# Designing a nanobody against a RecA-dependent nuclease

The starting design is a 123-residue nanobody modelled against the recombination enhancement RecA-dependent nuclease from Pseudomonadota, which it meets with all three CDR loops and part of its framework. Nothing here has been measured: every structure and every outcome is a computed prediction.

Target sequence: MSKAARNHMDKVAQLPCVICLYKLGVETRPVHVHHDTVPADDFAVAALCPEHHQGSTGVHGLHRRAFKAMWRLTDTDLLAMTNRAIAEGR

Starting nanobody: QVQLVESGGGLVQAGGSLRLSCAASGRTGSTFISAWFRQAPGKEREFVAAVYVFEEPNYADSVKGRFTISRDNAKNTVFLQMNSLKPEDTAVYYCAAVVLTRRSGTGSLKMYWGQGTQVTVSS

Modelled complex:
């Protein structure tokens, strides 16, 4: 893992959960850093609380299609919301 | 701390209709999503429909135009009106609720599931 990738992932780890923030209007911390692509890319990561990461409503708790449907997400929304949270100084 | 109980399942002929109900009790005031899922034998549990606090309902493509989700807040009850039923709709139907519980400085999400109600659509 490059220094730039580690710095990025460390920044993402300090964000609130992006689903809680942008879909529910609440700040939930701490988060897991979720790799959102296959193959994994250390820059293609999202900030997700334990529930949205591994819980029954989360990206690993539901099948991916059901997760996206439940949370009304496009394929790129987790990455876009994470980048937005960084840009907004969250 | 939320209990969900489904009712209204049964046997119905293809082309018929059923209305499922999901009664919620307990701390339901922070429910952000109410949803229906279904699972046929040997298949993964799949999303059917959801109703949200501030967004339009969402439906799986396979049920759009045939199923309608609604919520009666006074009764803490969510409904699934299922019309034009097909044998492919045969499954156990589960209701689910996503509840946000607040703690000082952090939020916590909980998902609650009902026990399921069988829907069987015969040819």
């Amino acid at each position: 893992m490059s220094k730039a990738a580690r710095n990025h992932m460390d920044k993402v780890a300090q964000l609130p959960c992006v689903i809680c923030l942008y879909k529910l209007g609440v700040e939930t911390r701490p988060v897991h850093v979720h790799h959102d692509t296959v193959p994994a890319d250390d820059f293609a990561v999202a900030a997700l609380c334990p529930e949205h990461h591994q819980g029954s409503t989360g990206v690993h708790g539901l099948h991916r299609r059901a997760f996206k449907a439940m949370w009304r997400l496009t394929d790129t929304d987790l990455l876009a919301m994470t980048n937005r949270a960084i840009a907004e100084g969250r | 701390q939320v209990q969900l109980v489904e009712s209204g399942g049964g046997l119905v002929q293809a082309g018929g209709s059923l209305r499922l109900s999901c009664a919620a009790s307990g701390r339901t005031g922070s429910t952000f999503i109410s949803a229906w899922f279904r699972q046929a034998p040997g298949k993964e549990r799949e999303f059917v429909a959801a109703v949200y606090v501030f967004e339009e309902p969402n439906y799986a493509d396979s049920v759009k135009g045939r199923f309608t989700i609604s919520r009666d807040n006074a009764k803490n009850t969510v409904f699934l009106q299922m019309n034009s039923l097909k044998p492919e709709d045969t499954a156990v139907y589960y209701c689910a609720a996503v509840v946000l519980t607040r703690r000082s400085g952090t939020g916590s999400l909980k998902m609650y599931w009902g026990q399921g109600t069988q829907v069987t659509v015969s040819s």

Residues are numbered sequentially along each chain, not by an antibody scheme. Target residues are always called so, and all others belong to the nanobody.

CDR1 rests on target L24, M70 and W71, while CDR2 makes polar contacts with target R72 and the backbone of target A69 and M70. CDR3 touches target L24, V26, S56, T57 and M70. Framework residues F37, E44 and F47 cover the stretch from target L62 to M70. Each candidate is made from, and compared with, the best design so far, called the parent.

1. F32 in CDR1 lies against target L24, and E56 in CDR2 hydrogen-bonds through its backbone to target R72. With F32→L and E56→D, is predicted binding tightened or loosened? Seemingly neither, so the parent stays. Both contacts survive, probably because leucine is still hydrophobic and a backbone bond depends little on side-chain length.

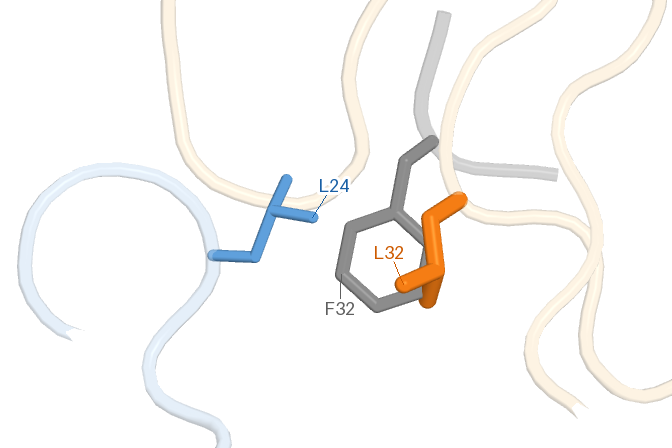
F32→L is shown beside target L24, with the old side chain gray, the new one orange and target residues blue, as in all the close-ups. These views use one predicted model apiece and draw its polar contacts as dashes; the text goes by what most predictions agree on, which may be fewer bonds.

2. T101 and G107, both in CDR3, have no lasting contact with the target. Are T101→L and G107→N together a neutral change for predicted binding? No, they are beneficial, and both are carried forward. N107 hydrogen-bonds to the backbone of target E27, and framework W113 gains a hydrogen bond to target S56. L101 makes no steady contact. The asparagine may anchor CDR3 to the target loop, though its effect is not separated from the leucine's.

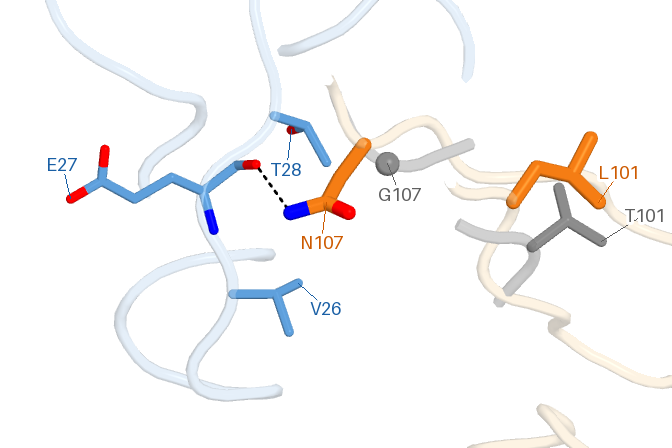
G107→N and T101→L are shown with target V26, E27 and T28.

3. L100 in CDR3 sits against target V26. How is the L100→Y candidate expected to bind compared with the parent? More weakly, and it is set aside. Tyrosine still touches target V26, but N107 loses its bond to target E27, F32 leaves target V26 and V98 leaves target W71. The larger ring seems to disturb its neighbours' fit.

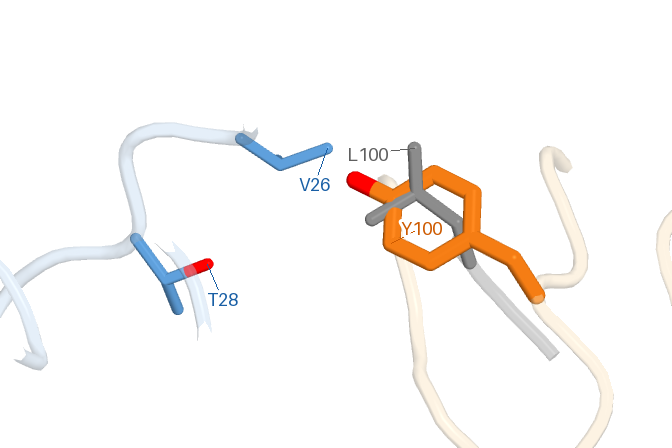
L100→Y is shown with target V26 and T28.

4. N107 bonds to the backbone of target E27, and M111 in CDR3 leans on target E51 and T57. With N107→S and M111→L, is modelled binding tightened or loosened? Greatly loosened, by the look of it, so neither is kept. No reliable bound structure emerges, leaving no contacts to explain the loss. Serine may be too short for the bond, or branched leucine may fit poorly.

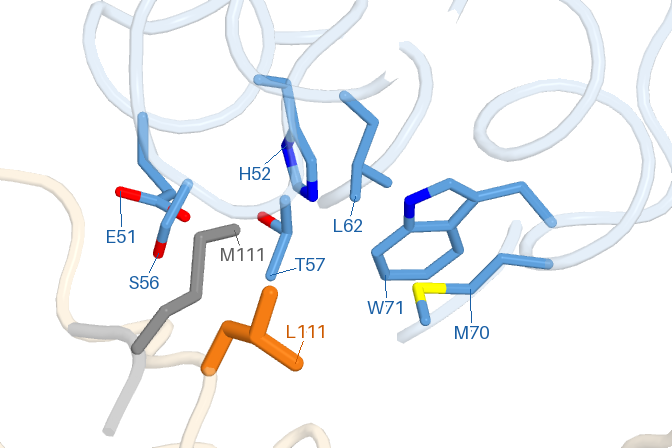
M111→L is shown with target E51, H52, S56, T57, L62, M70 and W71.

5. Y52 in CDR2 bonds to the backbone of target M70 and rests on target R72. L100 touches target V26, and N107 bonds to target E27. Is combining Y52→L, L100→Y and N107→S neutral for predicted binding? No, it is strongly detrimental, and the parent stands. Y100 still reaches target V26, but L52 and S107 make no steady contact. The missing hydrogen bonds may matter, but Y100 is unfavourable even alone, so the blame cannot be divided.

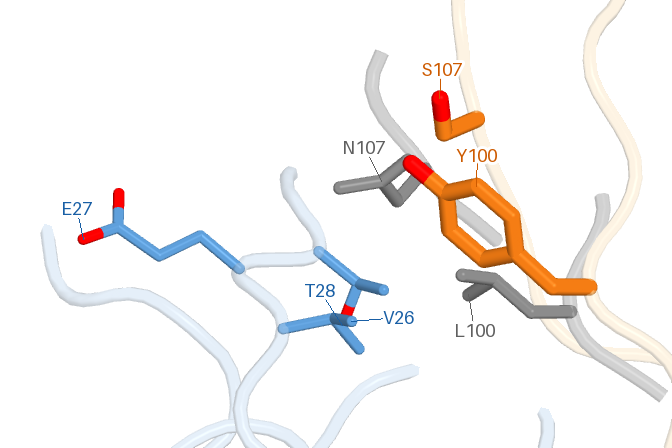
N107→S and L100→Y are shown with target V26, E27 and T28.

6. N58 in CDR2 bonds to the backbone of target A69 and touches target R72. In CDR3, L109 contacts target C20, L24 and E51, and M111 contacts target E51 and T57. How should a candidate with N58→V, L109→Y and M111→R bind, by prediction? Far more weakly than the parent, so it is dropped. Its placement is too uncertain to read. Valine has no side-chain hydrogen bond to offer, and the other two may crowd CDR3, but both ideas are conjecture.

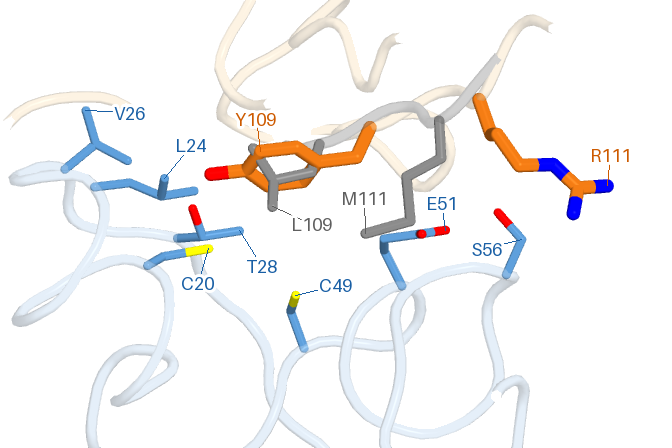
L109→Y and M111→R are shown with target C20, L24, V26, T28, C49, E51 and S56.

7. I33 in CDR1 nestles against target M70 and W71, and E55 in CDR2 forms a salt bridge with target R72. With I33→L and E55→G, is computed binding tightened or loosened? Loosened, it appears, and the parent remains. L33 keeps its hydrophobic partners, while G55 loses touch with the target. Removing the charge pair is a plausible cause, though leucine's different shape could contribute.

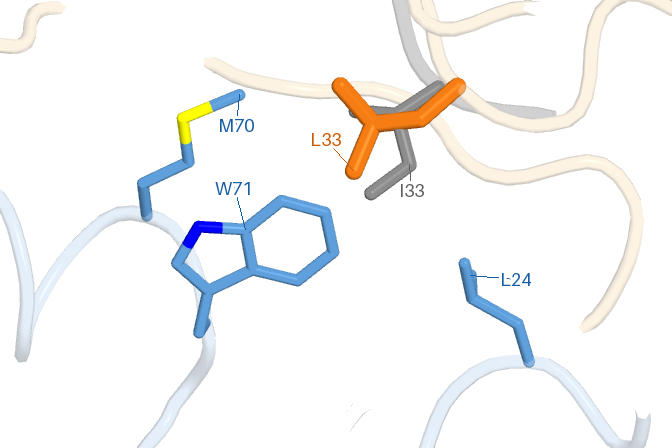
I33→L is shown with target L24, M70 and W71.

8. I33 touches target M70 and W71, and M111 touches target E51 and T57. Are I33→F and M111→H neutral as far as predicted binding goes? No, they are detrimental, and both are discarded. F33 keeps the old contacts, and H111 even adds contact with target H52 and a hydrogen bond to target T57. However, F32 and L109 both leave target L24, suggesting that the rings gain local contacts at the expense of nearby packing.

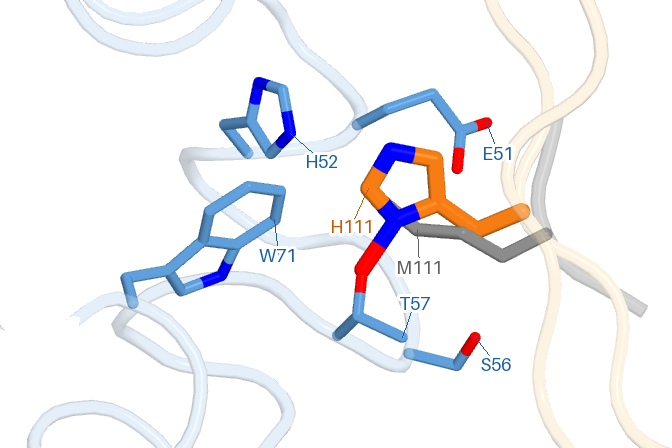
M111→H is shown with target E51, H52, S56, T57 and W71.

9. I33 lies on target M70 and W71, while S108 in CDR3 only grazes target T28. How does the candidate with I33→V and S108→D compare in modelled binding? It binds about as the parent does and does not replace it. V33 retains both partners, and D108 has no steady contact. Valine is apparently large enough here, and position 108 seems to contribute little.

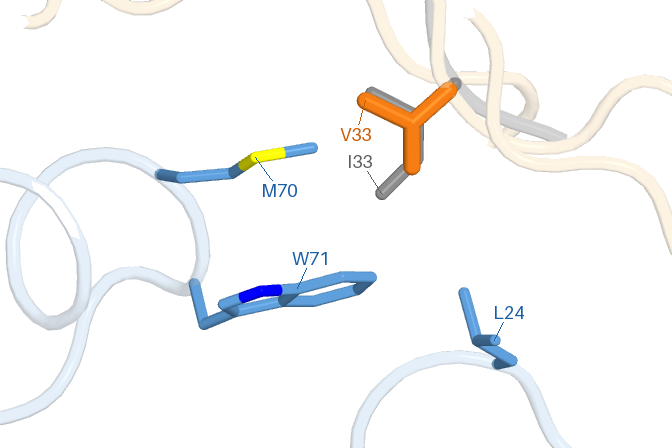
I33→V is shown with target L24, M70 and W71.

10. I33 contacts target M70 and W71, and L109 contacts target C20, L24 and E51. With I33→V and L109→F, is predicted binding tightened or loosened? Neither, it seems, so the parent is unchanged. V33 touches only target W71. F109 trades target E51 for target V26 and T28, while L100 loses target V26. The ring appears to redistribute packing without improving it.

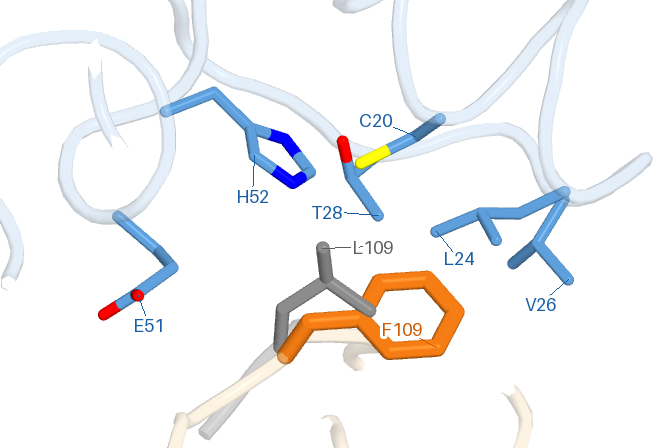
L109→F is shown with target C20, L24, V26, T28, E51 and H52.

11. L100 rests on target V26, and N107 bonds to the backbone of target E27. Is pairing L100→A with N107→Q neutral for expected binding? No, it is highly detrimental, and the pair is rejected. The model finds no dependable pose, so any reason is tentative. Alanine may be too small to reach the valine, and glutamine may overshoot the backbone.

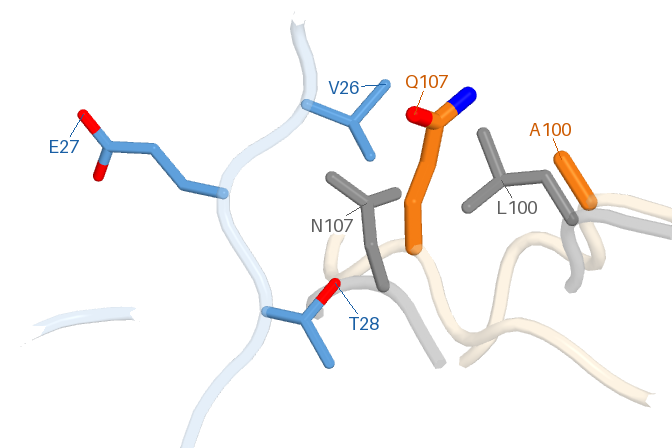
N107→Q and L100→A are shown with target V26, E27 and T28.

12. I33 touches target M70 and W71, P57 in CDR2 has no steady partner, and L109 touches target C20, L24 and E51. How is a candidate with I33→V, P57→L and L109→V predicted to bind? More tightly than the parent, and all three are carried forward. V33 keeps target W71, V109 keeps target C20 and E51, and L57 makes no lasting contact. The salt bridge to target R72 passes from E55 to E56. Losing proline may let CDR2 settle differently, but the contacts do not clearly explain the gain.

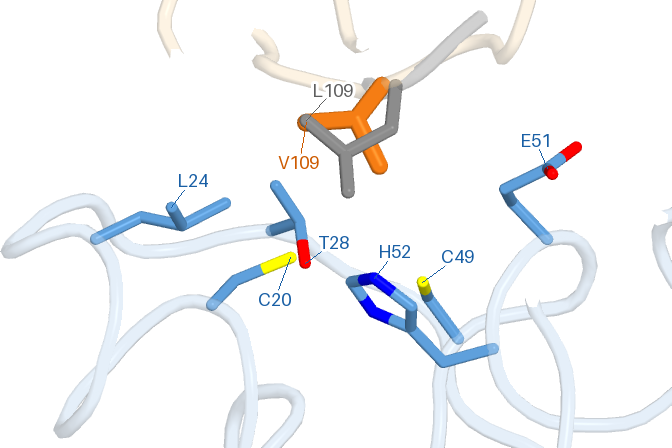
L109→V is shown with target C20, L24, T28, C49, E51 and H52.

13. N107 now touches target V26 and T28 besides bonding to target E27, and M111 lies on target T57 and M70. With N107→V and M111→L, is modelled binding tightened or loosened? Loosened, by the look of it, and neither is adopted. V107 merely brushes the target loop, L111 keeps only target T57, and W113 no longer packs against target S56. Valine's inability to replace the asparagine's hydrogen bond is a likely factor, although it is not isolated.

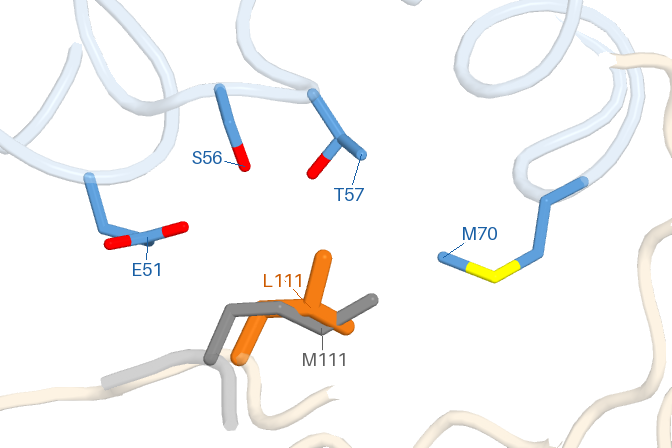
M111→L is shown with target E51, S56, T57 and M70.

14. F32 sits on target L24, while Y52 bonds to the backbone of target M70 and touches target W71. Are F32→L and Y52→L a neutral change for predicted binding? No, they are strongly beneficial, and this candidate becomes the parent. L32 spans target L24 and V26, and L52 keeps target W71. E56 gains a salt bridge with target K23, and the L57 backbone bonds to target R72. Smaller side chains may let the loops seat better. These substitutions appear separately in candidates 1 and 5 without a gain, so their value probably depends on context.

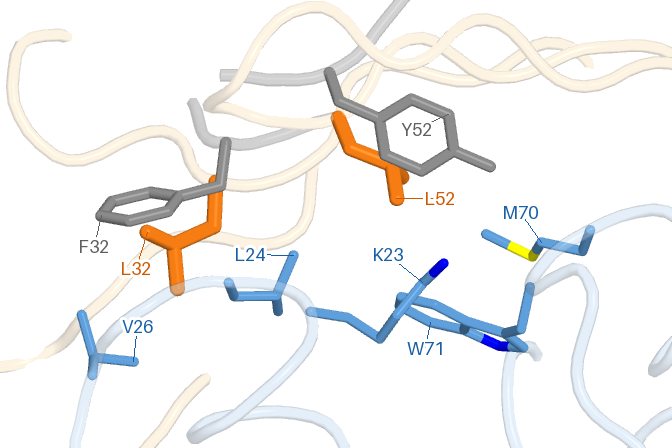
Y52→L and F32→L are shown with target K23, L24, V26, M70 and W71.

15. L32 covers target L24 and V26, and N58 now hydrogen-bonds to target R72 and the backbone of target M70. How does the candidate with L32→Y and N58→Q compare in computed binding? It binds far more weakly than the parent, which is retained. Y32 keeps its partners and Q58 still bonds to target R72, but the bond to target M70 disappears and the nanobody shifts position. Either larger side chain could be pushing it out of place.

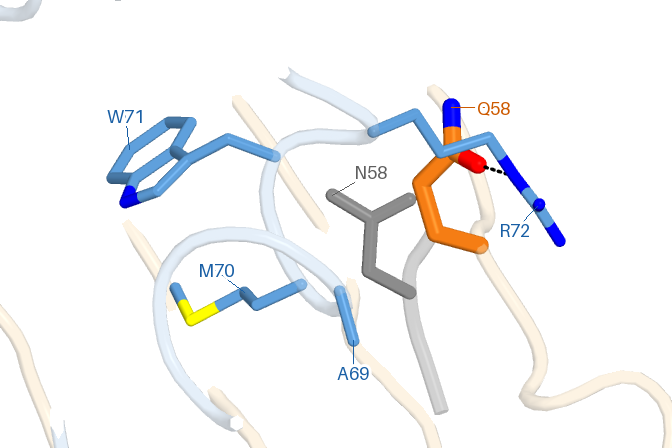
N58→Q is shown with target A69, M70, W71 and R72.

16. M111 lies against target E51, S56 and T57. With M111→A, is predicted binding tightened or loosened? Tightened, it appears, and the alanine is carried forward. A111 still touches target T57, and its backbone now hydrogen-bonds to target E51. V33 regains target W71, and F37 regains target L62 and M70. Trimming the side chain probably lets the main chain approach more closely.

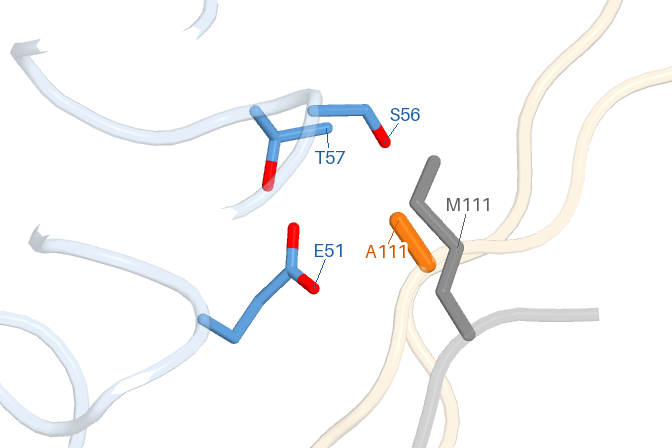
M111→A is shown with target E51, S56 and T57.

17. L32 contacts target L24 and V26, L52 only skims target K23 and L24, and A111 bonds to target E51 and touches target T57. Are L32→W, L52→W and A111→K neutral for modelled binding? No, they are severely detrimental, and none is kept. No trustworthy complex is predicted. All three add bulk, so crowding is plausible, but there are no contacts to confirm it.

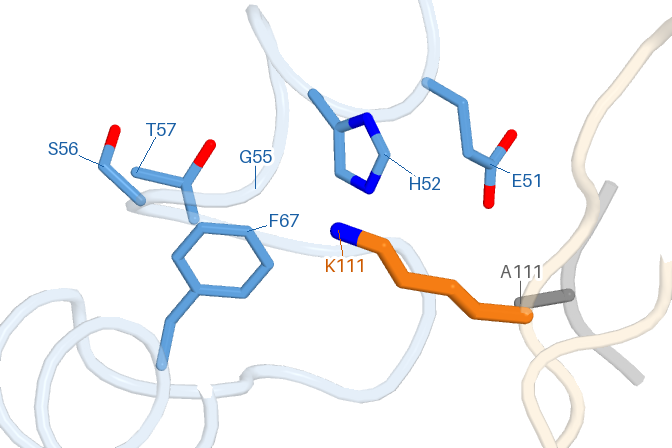
A111→K is shown with target E51, H52, G55, S56, T57 and F67.

The best design overall is candidate 16, which carries F32→L, I33→V, Y52→L, P57→L, T101→L, G107→N, L109→V and M111→A. Its interface is modelled with confidence, and it is predicted to bind far better than the starting design.

Final nanobody: QVQLVESGGGLVQAGGSLRLSCAASGRTGSTLVSAWFRQAPGKEREFVAAVLVFEELNYADSVKGRFTISRDNAKNTVFLQMNSLKPEDTAVYYCAAVVLLRRSGTNSVKAYWGQGTQVTVSS

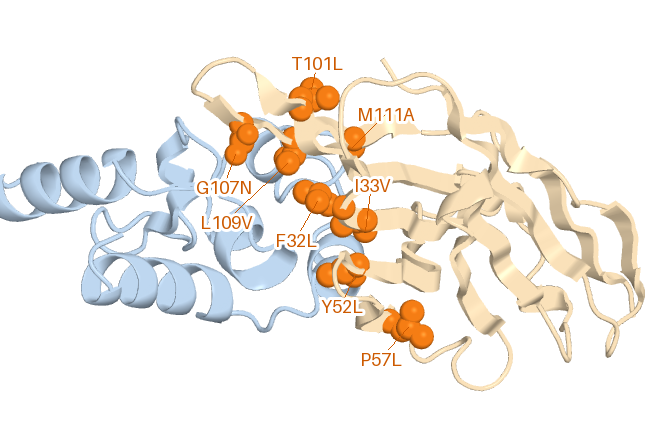
The whole final complex is shown with the target pale blue, the nanobody pale orange and the side chains that differ from the start as orange spheres.

For this target, the predictions favor compact hydrophobic side chains on its nonpolar patches: L32, V53 and L100 over target L24 and V26, V33 on target W71, and V109 by target C20. Framework F37 and F47 cover target M70. Leucine at 52 suits the final setting, and alanine is favored at 111, where the backbone can bond to target E51.

They also favor well-placed polar partners: N107 for the backbone of target E27, N58 for target R72 and the backbone of target M70, an acidic CDR2 residue such as E56 for target R72, and W113 for target S56.

They argue against tyrosine at 100, against replacing either asparagine, and against adding bulk at 32, 33 or 111. Of these warnings, only the tyrosine rests on a substitution tried alone; the others are inferred from combinations.